The target is the bacterial addiction module toxin RelE, whose residues carry no prefix: MYRIEYGKQAIKALRKMPKNMRHRIMEKVNTLASAPFYAANVKKLSGSENVYRLRVADWRIVYIVEDDRLLISIVKIDARGGVYK

The starting antibody Fv has heavy (H:) and light (L:) chains, each numbered sequentially: VH: EVQLQESGPSLVKPSQTLSLTCSVTGDSVTSRSWSWIRKFPGNKLEYMGYINRSGGTTYHPSLKSRISITRDTSKNQHYLQLSSVTTEDTATYYCANYYGSYWGEGTLVTVSA VL: DIVLTQSPATLSVTPGDSVSLSCRASQSVSYLLHWYQQKSHESPRLLIKYILILLSGIPSRFSGSGSGTDFTLSINSVETEDFGMYFCQQLSRNPSTFGGGTKLEIK

The two are predicted to dock like this:
Amino acid sequence: MYRIEYGKQAIKALRKMPKNMRHRIMEKVNTLASAPFYAANVKKLSGSENVYRLRVADWRIVYIVEDDRLLISIVKIDARGGVYK
Amino acid sequence: EVQLQESGPSLVKPSQTLSLTCSVTGDSVTSRSWSWIRKFPGNKLEYMGYINRSGGTTYHPSLKSRISITRDTSKNQHYLQLSSVTTEDTATYYCANYYGSYWGEGTLVTVSA
Amino acid sequence: DIVLTQSPATLSVTPGDSVSLSCRASQSVSYLLHWYQQKSHESPRLLIKYILILLSGIPSRFSGSGSGTDFTLSINSVETEDFGMYFCQQLSRNPSTFGGGTKLEIK
């Protein structure tokens, strides 16, 4: 099981979004702990060996997998195109 | 806590092979990917290459003909060899993990006749 | 090779000032950009990984921002222990490369 850590930008974004979306995103992120590579809404970002994107509704979650530390770092959480205020 | 320590000669003659050892404590040498980085006079850093957890290597293209990174699991060490050195290889050499969170103290290697 | 251009080369400040250090990449590095501090006679110290993530034990006055090719290390209210060299590194393409560094020095 991978350990999950959230970066400062990711925490700030979670605090600003509606509570129901925050809970949904955190639930989906928690599922990455057992399977970070192959979930249906996950895409490996081109030009990288270990950077991935998870989609949850209009939100994109960028995360890094450090396999030798069994660590998932949530780098950025953004609404697509700035539609969320 | 993971700790790294470089060791090897401080002076190497031109045309010889520079050989350095990185001793790893606090983790297995096979549990991480390990890098060699050097710092030239004038504060220029160059990433030389790494050995991954499976033993595969990736090298800086300009060094590929002269560089070898290897490891020894029984000694818990990994190694840098750089052949056919010139005075332009004078630098401080560091070992680090691939992700850059652990660094050795560095060792100055001077290439001089 | 991806060239990382750091500016300014030298930044002279008084303790308490807030500063920003620039790193520009010749092409996109995705999220694989790190910031290091290196003081005289010391090893590089990783401050920020993946543009945005502050390492444990690094003071909260440090932060990272940017995307694509333009990246910034910010220090809010510089302290005397912050003076030294700062380098950015990309790990997106082989060879991994470092910027030329910014020297942060006391005015």

All structures and outcomes here are model predictions, untested in the laboratory.

What happens when H:Y99L and L:L52V are made together?

Prediction: The candidate ranks worse than the starting design, which remains the parent. H:Y99 in CDR-H3 lies against E66 and D68, and L:L52 in CDR-L2 against V75. Smaller side chains may cover these less well, but no reliable pose emerges, and neither change can be singled out.

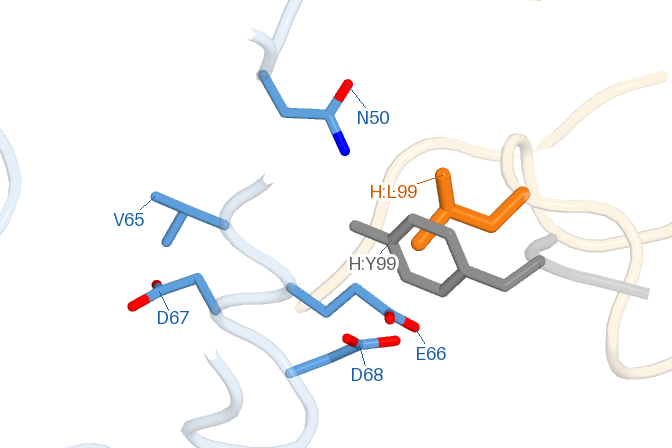
H:Y99L near E66, D67 and D68, with the old side chain gray, the new one orange and target residues blue. Here and below, any dashes link polar atoms that lie close in one sampled model; the text goes by what most predictions agree on, which may be fewer bonds.

How does L:Y50V fare?

Prediction: It is damaging, and the parent stays. This CDR-L2 tyrosine rests on I64 and E66 and hydrogen-bonds to E66. Valine has neither its reach nor its hydroxyl, which may explain why the pose becomes uncertain.

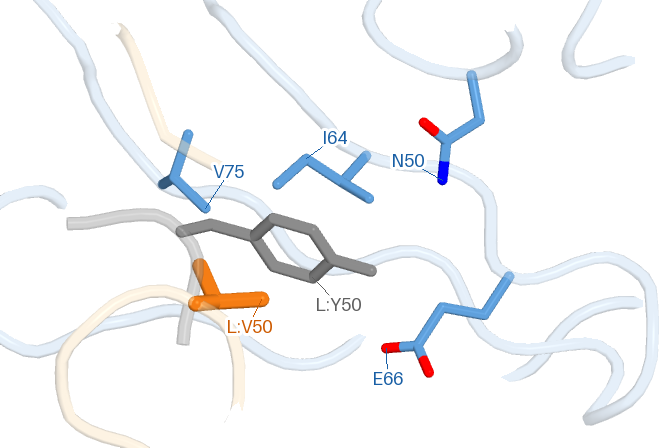
L:Y50V beside I64, E66 and V75.

What does H:S101E do?

Prediction: It stabilizes the complex, making this candidate the parent. The CDR-H3 serine has no consistent contact, whereas glutamate lies against R69 and forms a salt bridge with it. Added length and opposite charge probably account for the gain.

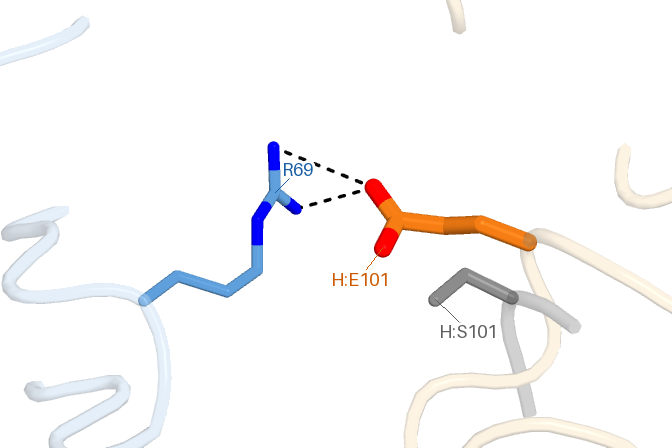
H:S101E facing R69.

What about combining H:Y99K, L:L32T and L:S92P?

Prediction: The candidate scores far below the parent and is dropped. In the parent, H:Y99 covers E66 and D68, L:L32 in CDR-L1 touches V51, and L:S92 in CDR-L3 hydrogen-bonds to the G47 backbone. Any of these contacts could suffer, but the new pose is too uncertain to say which.

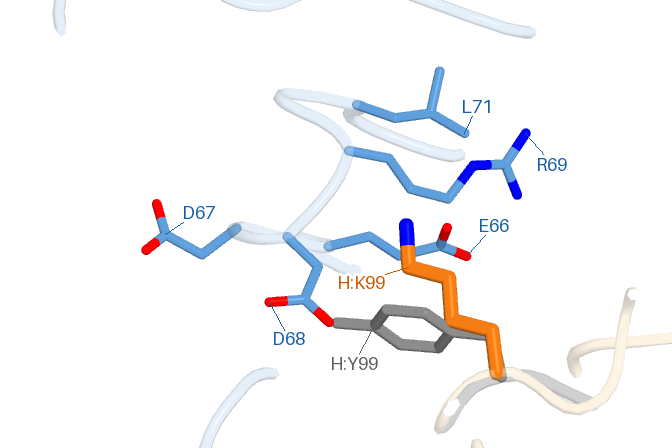
H:Y99K near E66, D68 and R69, with the variant overlaid on the parent's pose.

How do H:Y99F and L:Y50D compare with the parent?

Prediction: They strongly destabilize the complex and are discarded. Phenylalanine keeps the ring that meets E66 and D68. Aspartate, however, removes the ring spanning I64, E66, S73 and V75 and puts negative charge where tyrosine bonded to acidic E66. Repulsion is plausible, though the paired changes and unreliable pose leave it unproven.

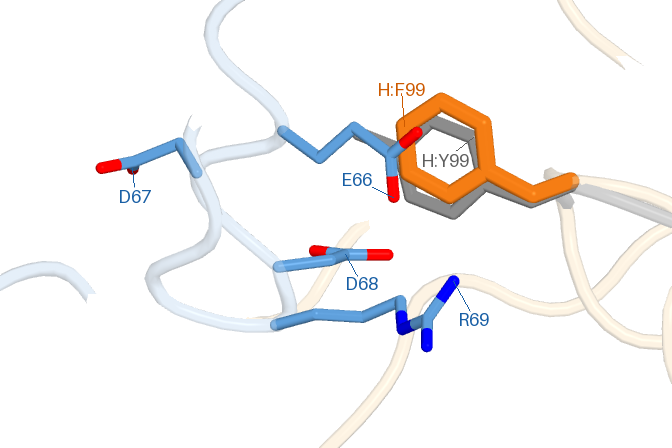
H:Y99F near E66, D68 and R69, superimposed on the parent's pose.

What is the effect of L:L54Q?

Prediction: It is advantageous and carries forward. Neither leucine nor the more polar glutamine makes a lasting target contact from this CDR-L2 position, so contacts do not explain the gain.

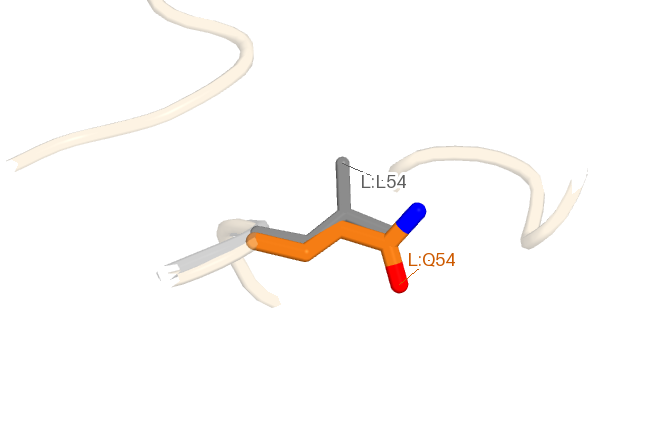
L:L54Q, with no target residue near enough to draw.

What follows from H:Y99Q, L:Y50W and L:I53K?

Prediction: The candidate ranks far worse, has no dependable pose and is set aside. The parent's tyrosines hydrogen-bond to D68 and E66, respectively, and L:I53 in CDR-L2 lies over G7, S73 and V75. Tryptophan may be too bulky, or lysine too polar near V75, but the effects cannot be separated.

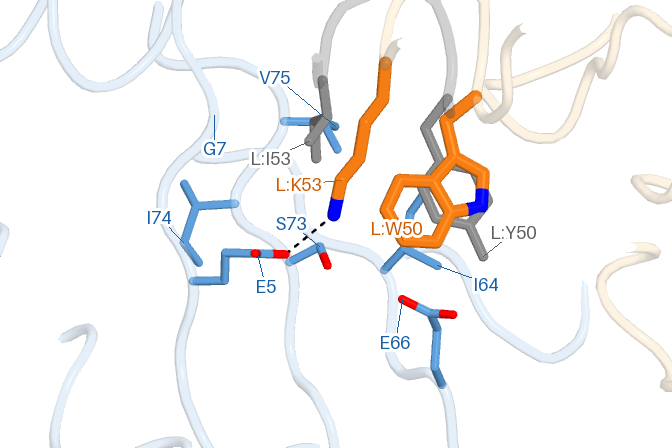
L:Y50W and L:I53K near G7, I64, E66, S73 and V75.

How does the pair L:L32Y and L:K49L perform?

Prediction: It underperforms badly in silico, so the parent stands. A larger ring replaces the leucine touching V51, while framework L:K49 gives up the charge that bridges to E5 and E66. Either could be responsible, and no trustworthy pose settles it.

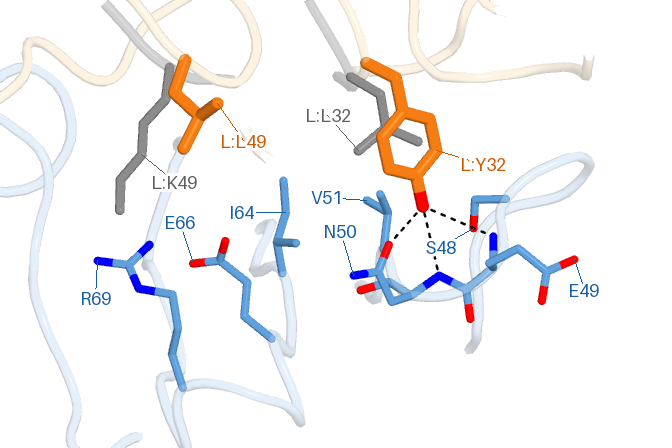
L:L32Y and L:K49L near V51, I64, E66 and R69.

What does L:L32R bring?

Prediction: It outperforms the parent in silico and replaces it. Leucine's contact with V51 gives way to a hydrogen bond from arginine to N50, although L:K49 loses its salt bridge to E66. A long hydrogen-bond donor seems to suit this polar target loop.

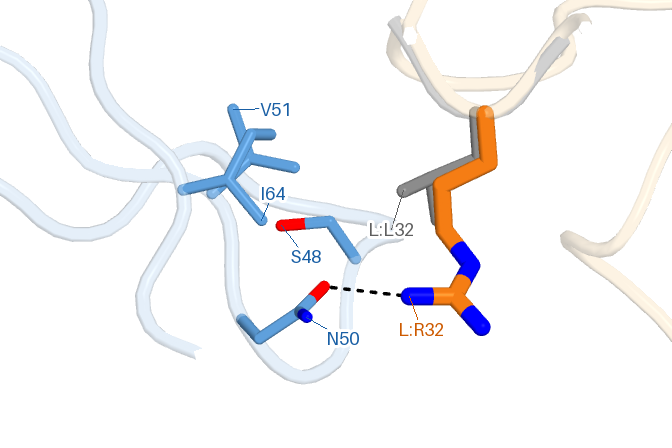
L:L32R beside S48, N50 and V51.

What comes of H:Y99V with L:S92D?

Prediction: The pair is highly damaging and is not kept. Tyrosine contacts E66, D68 and R69 and hydrogen-bonds to D68, whereas valine only grazes E66. Position L:92 stays marginal near G47, and L:Y50 loses its bond to E66. Salt bridges gained by H:R53 to D67 and L:K49 to E66 apparently cannot compensate.

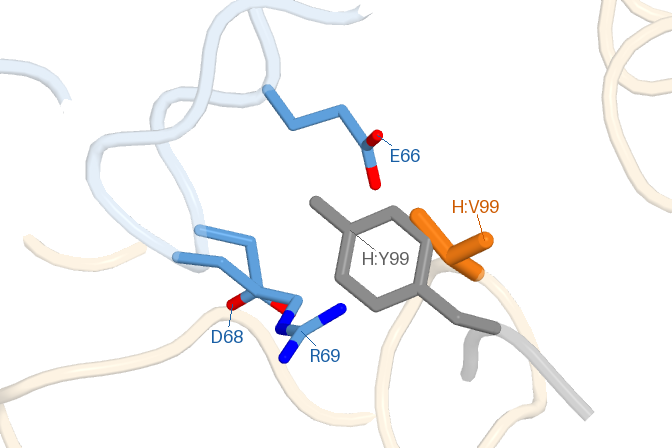
H:Y99V opposite E66, D68 and R69.

How does H:Y98R affect the complex?

Prediction: It is strongly destabilizing, and the parent is retained. The CDR-H3 tyrosine has no regular target contact, and arginine gains a salt bridge to E49. Yet neighboring H:Y99 loses its E66 contact and D68 hydrogen bond, and H:E101 comes near like-charged E66. The new ion pair may come at the cost of the loop's fit.

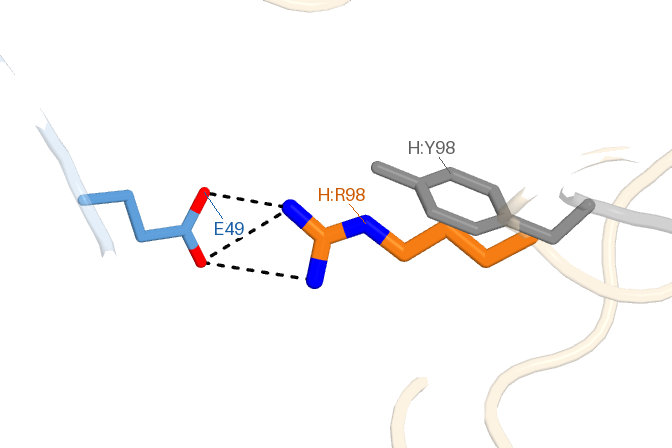
H:Y98R next to E49.

Where does L:I53S rank?

Prediction: It ranks worse, leaving the parent unchanged. Isoleucine covers G7, S73 and V75, while serine merely brushes that area. L:L52 also loses V75, and framework L:S60 its backbone hydrogen bond to K8. Reduced nonpolar cover is a likely cost in this setting.

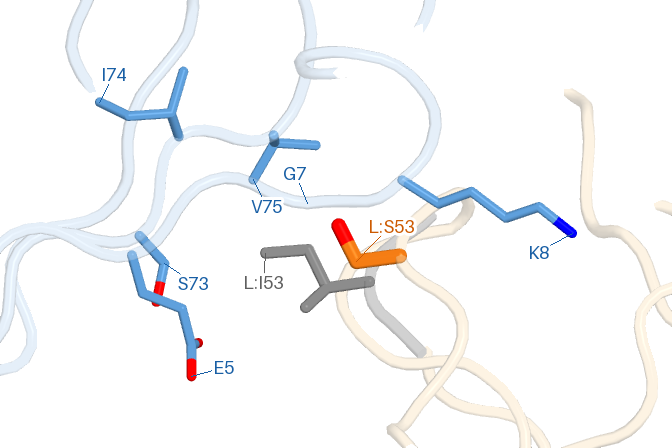
L:I53S near G7, K8, S73 and V75.

What if H:Y99K is paired with H:E101Q?

Prediction: The candidate falls far below the parent and is rejected, with no reliable pose. The changes remove both the ring over E66, D68 and R69 and the charge that pairs with R69. Lysine's attraction to the nearby acids does not appear to make up for this.

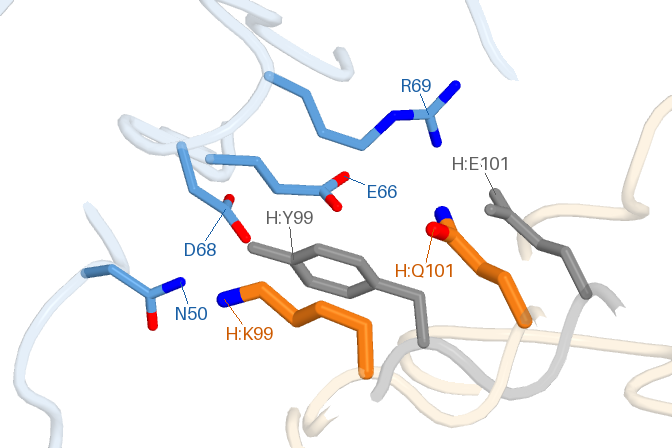
H:Y99K and H:E101Q near E66, D68 and R69.

How do L:S30T, L:I53S and L:L91E work out?

Prediction: Together they score above the parent, and all carry forward. In CDR-L1, serine's contacts with the G47 backbone and S48 give way to threonine's hydrogen bond with the S46 backbone and a main-chain bond to S48. L:S53 only skims G7 and V75, and position L:91 in CDR-L3 has no stable contact before or after. Elsewhere, H:S33 gains a bond to D68 and L:Y31 reaches K76. Since L:I53S alone ranks worse, its companions probably offset or alter its effect.

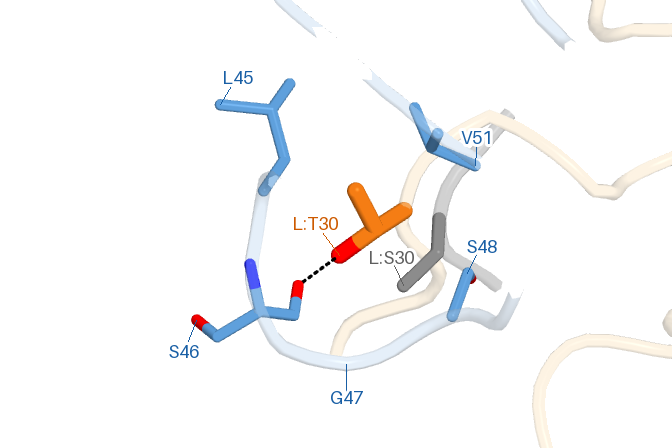
L:S30T beside S46, G47 and S48.

What results from L:R32S plus L:K49T?

Prediction: The pair is severely damaging and is left behind. In the parent, L:R32 now lies on S48 and bonds to the E49 backbone, while L:K49 again bridges to both E5 and E66. Short, neutral replacements probably cannot maintain these links, though the pose is uncertain.

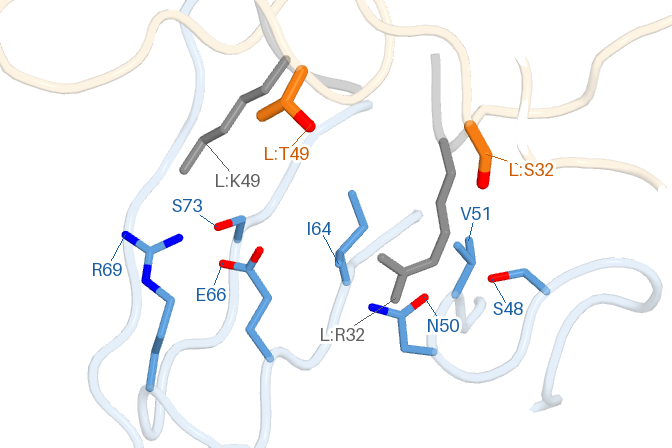
L:R32S and L:K49T near S48, N50, E66 and R69.

What does H:R32L do to the ranking?

Prediction: It is tolerated, ranking about level, and the parent stays. The CDR-H1 arginine sits near like-charged R69. Leucine removes that possible repulsion but finds no steady contact of its own.

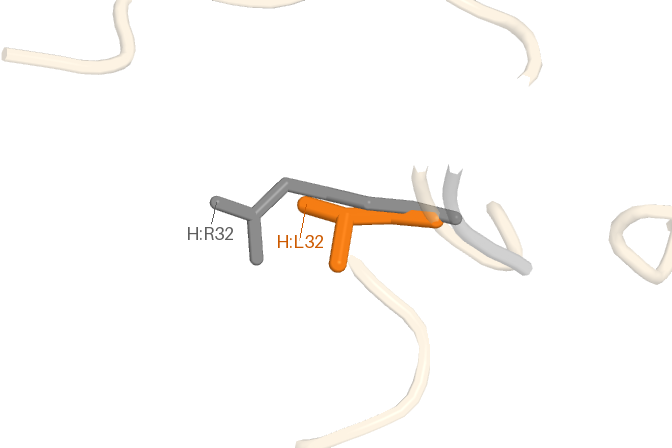
H:R32L, with no target residue within drawing range.

How do L:T30V and L:N94K fare?

Prediction: The candidate ranks better and becomes the parent. Valine gives up threonine's bond to S46 but nestles against G47 and S48, keeping the main-chain bond to S48. In CDR-L3, lysine just reaches E49, where asparagine had no regular contact. L:L52 regains contact with K76, and L:S60 its bond to K8. Closer packing and charge attraction may each contribute.

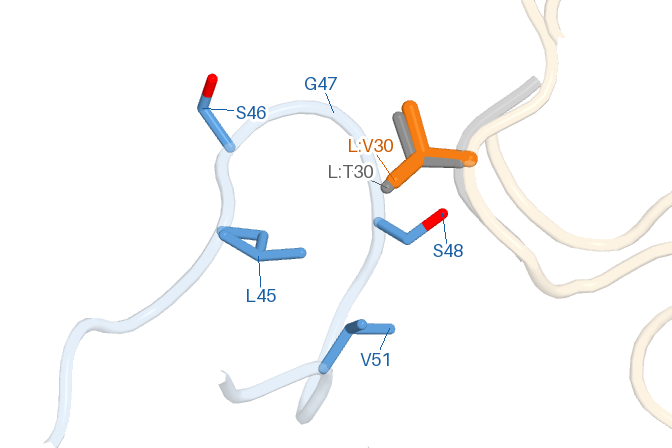
L:T30V against S46, G47 and S48.

This last candidate is the best overall and is predicted to rank far above the start, with a confidently modelled interface. It carries H:S101E, L:S30V, L:L32R, L:I53S, L:L54Q, L:L91E and L:N94K.

Its sequences are: VH: EVQLQESGPSLVKPSQTLSLTCSVTGDSVTSRSWSWIRKFPGNKLEYMGYINRSGGTTYHPSLKSRISITRDTSKNQHYLQLSSVTTEDTATYYCANYYGEYWGEGTLVTVSA VL: DIVLTQSPATLSVTPGDSVSLSCRASQSVVYRLHWYQQKSHESPRLLIKYILSQLSGIPSRFSGSGSGTDFTLSINSVETEDFGMYFCQQESRKPSTFGGGTKLEIK

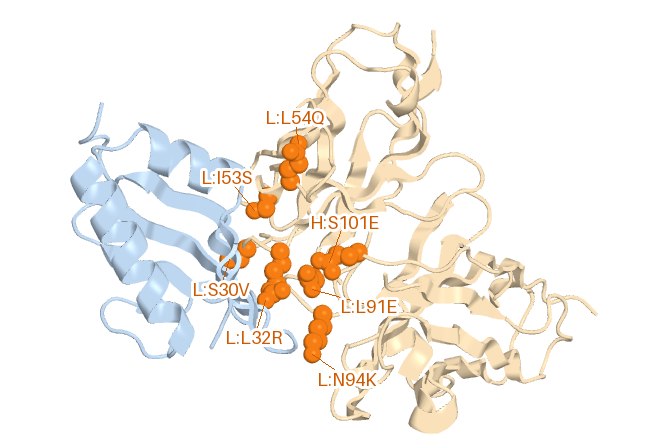
The final complex, with the target pale blue, the binder pale orange and side chains that differ from the start as orange spheres.

What does this target want from a binder?

The predictions favor tyrosines at the center: L:Y50 over I64 and V75 with a bond to E66, and H:Y99 across E66, D68 and R69. Every candidate replacing either ranks worse, although H:Y99 is never changed alone. L:Y31 and L:L52 add cover around V75 and K76.

Around these, the predictions favor matched charges, with glutamate at H:101 for R69 and lysine at L:49 for E5 and E66, the latter changed only in pairs. The target's G47 to N50 loop appears to suit a long donor at L:32, a compact side chain at L:30 and hydrogen bonding from L:S92. The modelled outcomes argue against shrinking the central tyrosines, neutralizing the paired charges, trimming L:I53 on its own, or gaining a salt bridge at H:98 at the expense of H:Y99's contacts.